Maturing a nanobody against a HutD family protein

The target is a HutD family protein from Rhodococcus opacus. The site is a set of strands and their neighboring loops, where aromatic side chains lie alongside several arginines. The binder is a nanobody of 121 residues.

Target sequence: MTTVREARIVRHADRRITPWANGAGTTAEIAAGVASRWRFSVATLEAGSTFFSPFPGVDRILTVIGDHPVSLDFGGGPTLIPRLSPTAFAGERGPDCVAEGPTEAFNVMVHRTTTAASVIMWTTSRSQDTATGC

Starting binder: EVQLVESGGGTVQPGGSLRLSCEVSGTIFDDVTGGWDRQAPGKQRELVATITFLDYPEYADSVKGRFAISRDKDKNTVYLEMNNLKPEDTAVYYCDVEDTHLGIGPGTHSWGQGTQVTVSS

In silico complex, binder last:
Amino acid sequence: MTTVREARIVRHADRRITPWANGAGTTAEIAAGVASRWRFSVATLEAGSTFFSPFPGVDRILTVIGDHPVSLDFGGGPTLIPRLSPTAFAGERGPDCVAEGPTEAFNVMVHRTTTAASVIMWTTSRSQDTATGC
Amino acid sequence: EVQLVESGGGTVQPGGSLRLSCEVSGTIFDDVTGGWDRQAPGKQRELVATITFLDYPEYADSVKGRFAISRDKDKNTVYLEMNNLKPEDTAVYYCDVEDTHLGIGPGTHSWGQGTQVTVSS
Repeated sequence: MTTVREARIVRHADRRITPWANGAGTTAEIAAGVASRWRFSVATLEAGSTFFSPFPGVDRILTVIGDHPVSLDFGGGPTLIPRLSPTAFAGERGPDCVAEGPTEAFNVMVHRTTTAASVIMWTTSRSQDTATGC
Repeated sequence: EVQLVESGGGTVQPGGSLRLSCEVSGTIFDDVTGGWDRQAPGKQRELVATITFLDYPEYADSVKGRFAISRDKDKNTVYLEMNNLKPEDTAVYYCDVEDTHLGIGPGTHSWGQGTQVTVSS
């Protein structure tokens, strides 16, 4: 019997905003599992360069939800990540990231051996309402 | 400012056990990767164990199977359980936390002042 997992959801007005050490952006937590098995966050990025820190044992899905795309470089050259295109990668990677302009990215991080996630982009009229809980 | 208070070190005979504790304040504990480094006399500091903010642990080869790292979010504390201690485990152990703001951008490391572990033969 699978028990219901508890989550902590942060209302928009209550979100803590944590600036990055390099000054290239901020991160706000959206939701997290109580057992520390997953997290959702939104990064706000300035135009320009930054990078992702490696996280062993974590799978990531990055979705650009703001106005400008980003490029990720995993060591083989930059790859453009279009808006609204969920992009999965292993957390052990640590790609360089270049934002074409000011933008936002939705970030899903999960504990690889216990949790799986997917991101589905919803573009119908029923998704026009204001977000609740995130 | 990040503050780290280490405890639990001491002297133990080979085969003994100790638990190190690191109480973390001045940062958001749920967002940090915790860890332990050690430095033996005359040696370079080496990574012993880490635990991510999603509770994924990793260990140096020399301690796998003997040491266990864990976190307690209610107490803002990172633990290192050390079992089957050997004389070569003698070192100053440093708590090492990294705030990476959920994995985007460079992290900020903070280290404690260290706690001595001595395994006397």

Numbering is sequential along each chain and follows no antibody scheme. Structures and binding changes alike come from a prediction model, not from the lab. Each round mutates the best design so far, called the reference, and is compared with it.

Round 1. Introduced into the binder's CDR2, T52W is predicted to compromise affinity. Thr52 only grazes the target's Phe55 and Pro56, and with tryptophan the model cannot place the binder reliably. The indole may be too large for the gap. The starting design remains the reference.

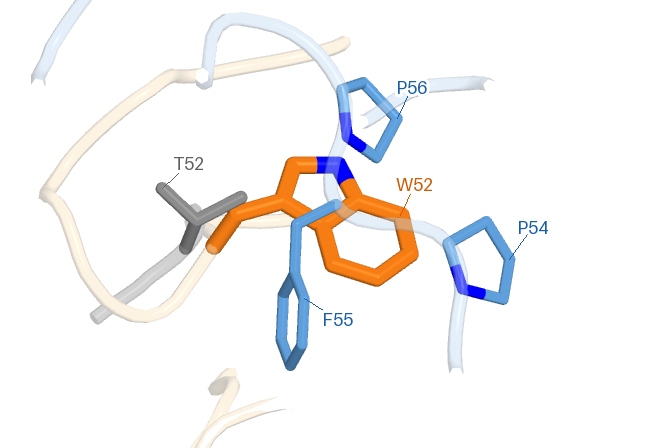
T52W near the target's Pro54, Phe55 and Pro56, with the old side chain gray, the new one orange and target residues blue. Each close-up shows one of several predicted models, with close polar atoms joined by dashes; the text follows the consensus of the predictions, so the two can differ.

Round 2. Were the binder to take on L54N in CDR2 and H101Y in CDR3, the expected result would be weaker binding. Leu54 rests against the target's Trp38, Val58, Met109 and Val110, a greasy patch that probably suits an amide poorly. His101 lies on the target's Thr18 and Trp20. The variant has no dependable pose, and either mutation could be responsible. Neither is kept.

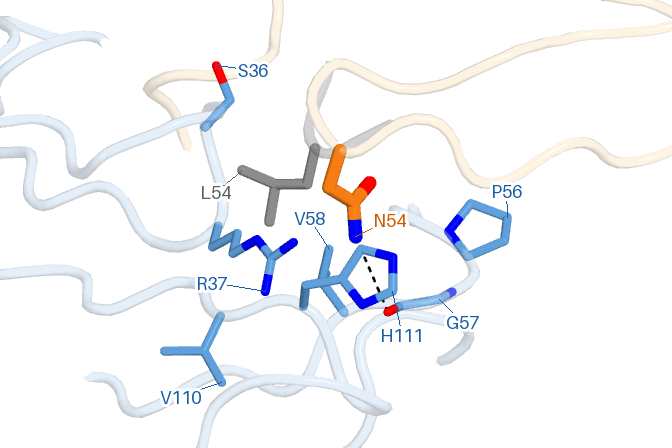
L54N with target residues including Arg37, Val58, Val110 and His111.

Round 3. By the model's reckoning, the T52N variant is a stronger binder than the reference. Asn52 hydrogen-bonds to the backbone of the target's Pro56, and the binder's nearby Leu54 gains contact with the target's Arg37 and His111. A small amide seems able to reach a backbone partner that threonine misses, without tryptophan's bulk. This becomes the reference.

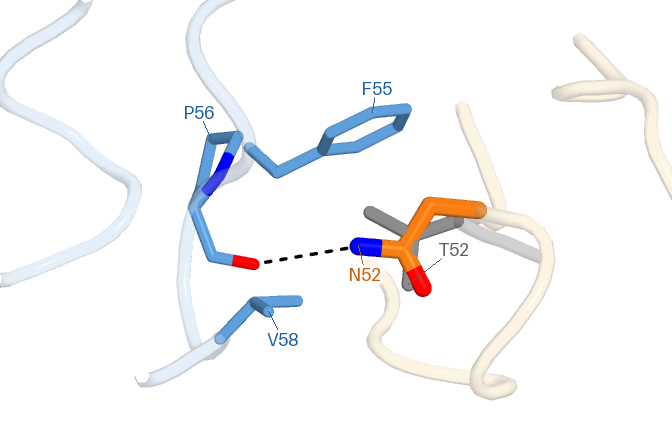
T52N beside the target's Phe55, Pro56 and Val58.

Round 4. The pairing of D55E in CDR2 with L102G in CDR3 seems, in the model, to help binding. Glu55 preserves the salt bridge to the target's Arg37 and also touches its Ser36. Gly102 gives up leucine's packing on the target's Thr27, Glu29, Arg39 and Ser41 but forms a backbone hydrogen bond to Thr27. The binder's Gly103 and Ile104 add backbone bonds to the target's Ser53, so the loop may be settling better. The credit cannot be divided, and both mutations carry forward.

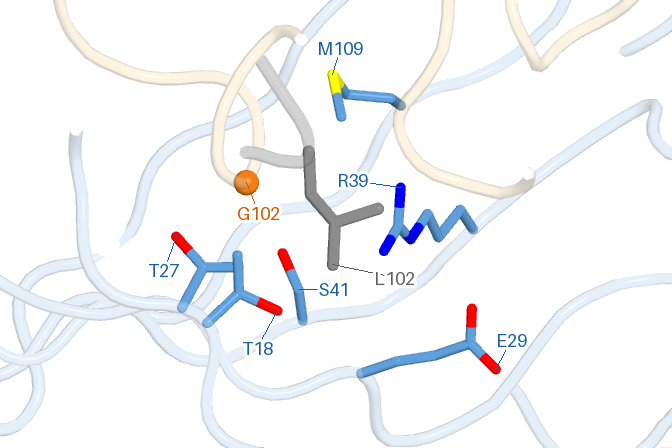
L102G with target residues including Thr27, Glu29, Arg39 and Ser41.

Round 5. Introduced together, F53M in CDR2 and H101S and I104F in CDR3 leave predicted affinity about the same. Met53 covers the target's Arg39, Phe55 and Met109, just as phenylalanine does. Ser101 stays on the target's Trp20 but loses Ala21. Phe104 retains isoleucine's contacts with the target's Trp20 and Phe52, trading Thr50 for Ala43 and Asn107. Gains and losses may cancel, and the reference stands.

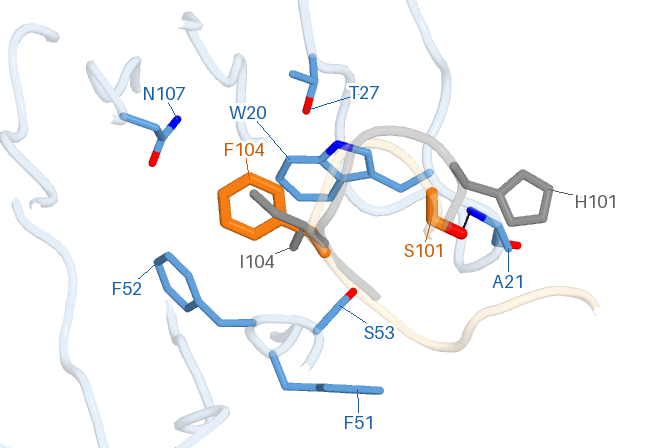
I104F and H101S near the target's Trp20, Ala21, Phe52 and Asn107.

Round 6. Were CDR3 to take on T100V, G105I and P106N, the result would be a large predicted loss of binding. Val100 touches the target's Phe55 as threonine does. Ile105, however, leans on the target's Trp20 and loses glycine's backbone bonds to Phe51 and Ser53. Asn106 leaves proline's place on the target's Phe51 for Ser53 and Phe55. Glycine and proline strongly influence backbone shape, so replacing both plausibly shifts the loop's register. The variant is dropped.

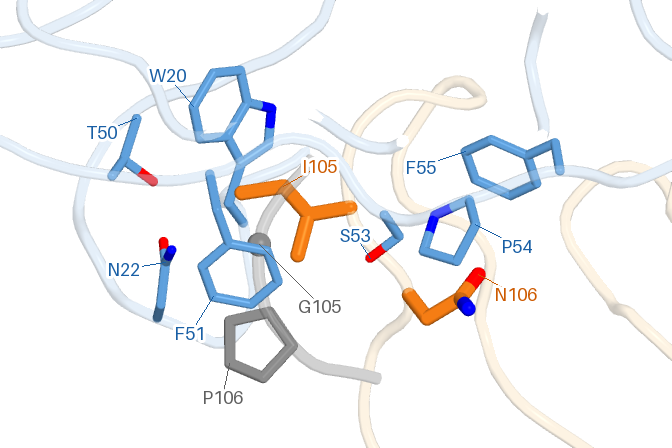
G105I and P106N near the target's Trp20, Phe51, Ser53 and Phe55.

Round 7. By the model's reckoning, the variant with T33N in CDR1, H101G and I104F binds more strongly than the reference. Asn33 merely brushes the target's Phe55, where threonine has no steady contact. Gly101 exchanges histidine's packing for backbone hydrogen bonds to the target's Trp20 and Thr27, and Phe104 again spans the target's Trp20, Ala43, Phe52 and Asn107. Since I104F also appears in the neutral round 5, its effect may depend on its companions. All three enter the reference.

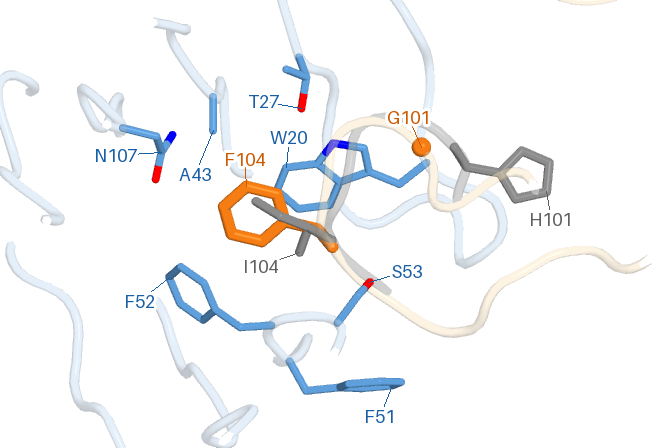
I104F and H101G among the target's Trp20, Thr27, Ala43, Phe52 and Asn107.

Round 8. The set of I28D and D30E in CDR1 with E55R appears, by prediction, to help binding. The local contacts do not explain why. Asp28 gives up packing on the target's Arg16 and sits near its like-charged Glu29. Glu30 loses a salt bridge to the target's Arg8 but bonds to Ser36 and the Arg39 backbone region. Arg55 touches the target's Ser36 and leaves Arg37. The gain may lie elsewhere, since the binder's Phe104 now reaches the target's Arg60 and Leu62 and pairs backbones with Ser53. This is the new reference.

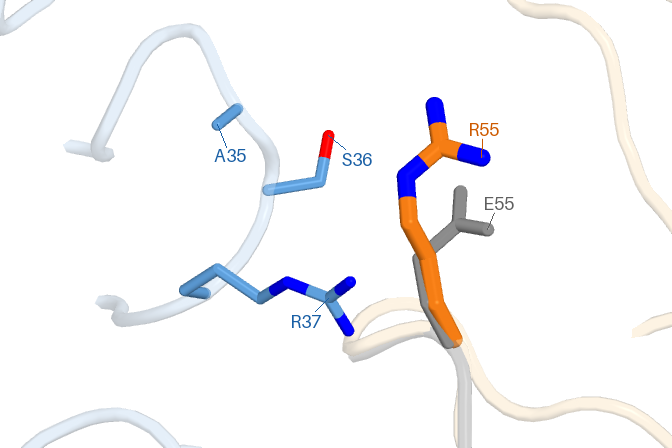
E55R beside the target's Ala35, Ser36 and Arg37.

Round 9. Introduced into the binder, F53Y, L54S and G105R severely compromise predicted affinity. No reliable pose emerges, so any explanation rests on the old contacts. Serine probably cannot fill Leu54's hydrophobic site, tyrosine adds a hydroxyl where Phe53 meets the target's Phe55 and Met109, and arginine may crowd the spot where Gly105 bonds to the target's Ser53. None is retained.

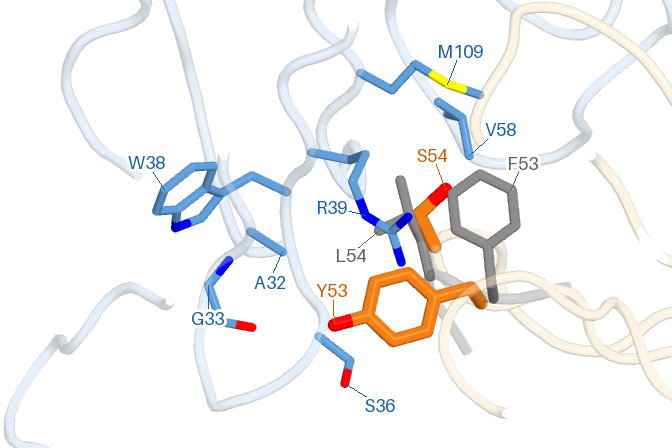
L54S and F53Y, with the variant laid onto the earlier design's pose, near the target's Trp38, Arg39, Val58 and Met109.

Round 10. Were the binder to take on F53L and F104Y, binding would be expected to fall sharply. Leu53 keeps the target's Phe55 but loses Arg39 and Met109. Tyr104 gains a hydrogen bond to the target's Asn107 while losing Arg60 and Leu62. A new polar bond apparently does not repay the packing lost at both positions. The reference is unchanged.

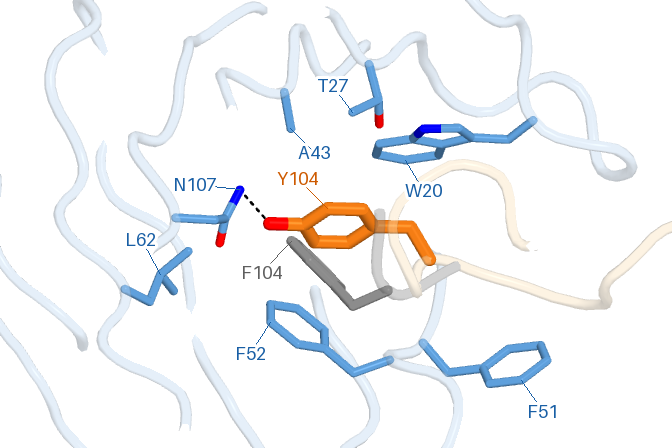
F104Y, with the old binder laid onto the new pose, near the target's Trp20, Phe52, Leu62 and Asn107.

Round 11. By the model's reckoning, the variant with F53N, G103L and P106R is a far weaker binder. Its placement is too uncertain to read. Asparagine removes the ring at binder position 53. Gly103 skims the target's Thr27, Ser41, Phe55 and Met109, perhaps leaving no room for leucine. Arginine replaces a proline that nestles against the target's Trp20, Asn22 and Phe51. Any of these could be costly, and all are discarded.

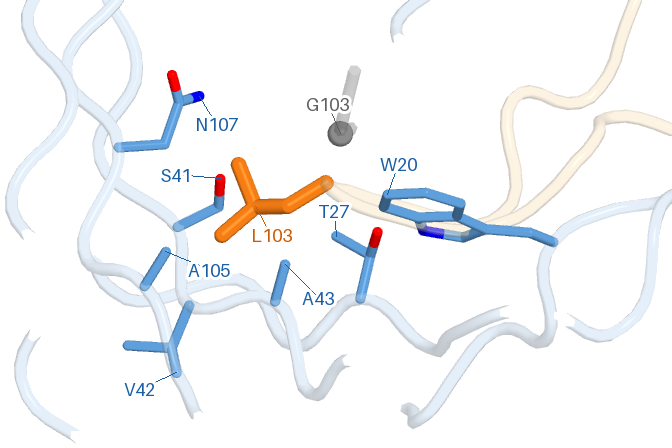
G103L, with the variant laid onto the earlier design's pose, near the target's Thr27, Ser41, Ala43 and Asn107.

Round 12. The combination of E30D with D99N in CDR3 seems to matter little for predicted binding. Asp30 trades the hydrogen bond to the target's Ser36 for the old salt bridge to Arg8. Uncharged Asn99 loses its salt bridge to the target's Arg16 and just grazes Thr18. These changes may offset each other, or neither may count for much. The reference stays.

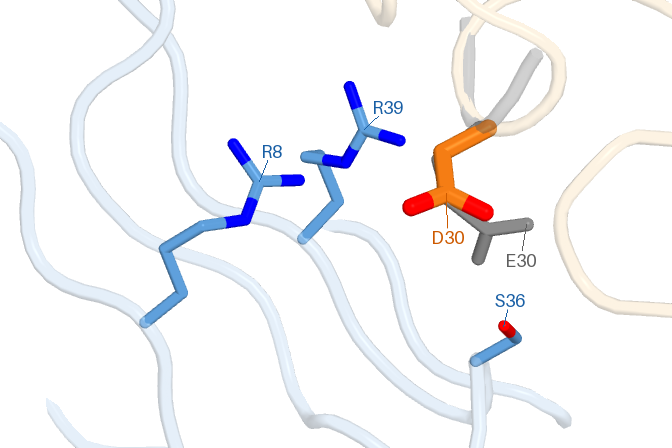
E30D with the target's Arg8, Ser36 and Arg39.

Round 13. Introduced into the binder, D31E in CDR1, F53Y and G105T give a much lower predicted affinity. Glu31 holds the salt bridge to the target's Arg39 but loses the one to Arg16, and the binder's neighboring Glu30 loses its hydrogen bonds. Tyr53 retains phenylalanine's partners, while Thr105 still bonds to the target's Ser53 and adds Trp20. A disturbed CDR1 may contribute, but the contacts do not account for so large a drop. The variant is set aside.

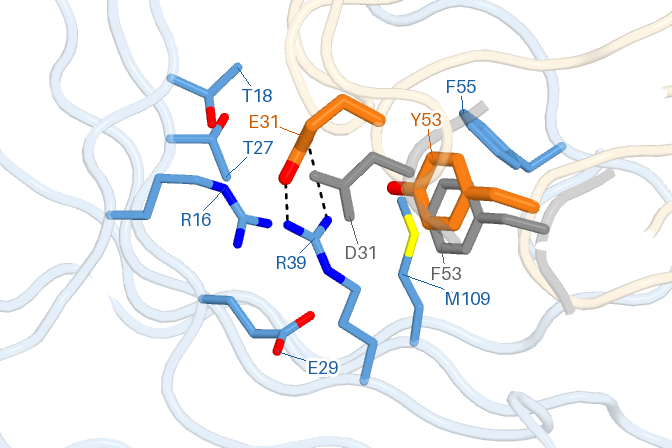
F53Y and D31E near the target's Arg16, Arg39, Phe55 and Met109.

Round 14. Were the binder to take on D28T, F53A and F104I, the model would expect a large loss of binding. Thr28 removes the like-charge pairing with the target's Glu29, which should be welcome. But Ala53 scarcely reaches the target's Arg39 and Phe55, and Ile104 loses the target's Trp20, Ala43 and Leu62 while gaining Met109. Shrinking both hydrophobic side chains likely outweighs any electrostatic relief. The reference holds.

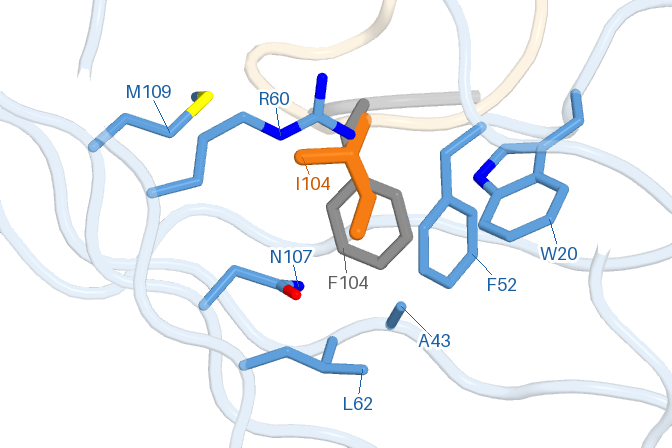
F104I among the target's Trp20, Ala43, Phe52, Leu62 and Met109.

Round 15. By the model's reckoning, the variant with N52D and F104I binds far more weakly than the reference. Asp52 loses the hydrogen bond to the target's Pro56 backbone, as expected of a carboxylate that cannot donate to a carbonyl. The binder's Leu54 also slips off the target's Arg37 and Val110. Ile104 keeps most of phenylalanine's partners here, exchanging Leu62 for Met109. That casts suspicion on N52D, although it is not tested alone. Neither mutation is kept.

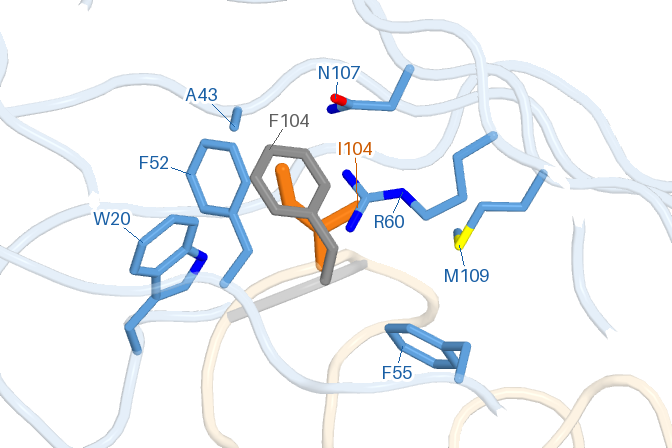
F104I with target residues including Trp20, Phe52, Arg60 and Met109.

The best design is the reference from round 8, carrying I28D, D30E, T33N, T52N, D55R, H101G, L102G and I104F. It is predicted to bind far better than the start, with a confidently modelled interface.

Final binder: EVQLVESGGGTVQPGGSLRLSCEVSGTDFEDVNGGWDRQAPGKQRELVATINFLRYPEYADSVKGRFAISRDKDKNTVYLEMNNLKPEDTAVYYCDVEDTGGGFGPGTHSWGQGTQVTVSS

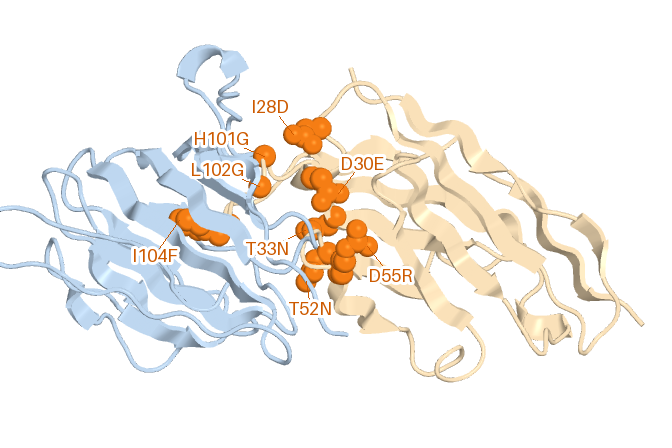
The whole final complex, with the target pale blue, the binder pale orange and side chains that differ from the start as orange spheres.

The predictions favor a binder anchored by CDR2 and CDR3. In CDR2, the clearest preference, shown by single mutations, is for asparagine at position 52, bonding to the target's Pro56 backbone. The other preferences are inferred from combined mutations. Position 53 suits phenylalanine, or possibly methionine, across the target's Arg39, Phe55 and Met109, and position 54 suits leucine against the target's Trp38, Val58 and Val110. In CDR3, the model favors glycines at 101 to 103, phenylalanine at 104 between the target's Trp20, Phe52 and Leu62, and Gly105 and Pro106 following the target's backbone at Ser53 and Ala21. In CDR1, Asp31 pairs with the target's Arg16 and Arg39, while charges at binder positions 28, 30, 55 and 99 appear more negotiable. The changes to avoid, on these predictions, are bulk and probably negative charge at 52, small or polar residues at 53 and 54, replacing the ring at 104 or adding a hydroxyl to it, and substitutions at Gly103, Gly105 or Pro106.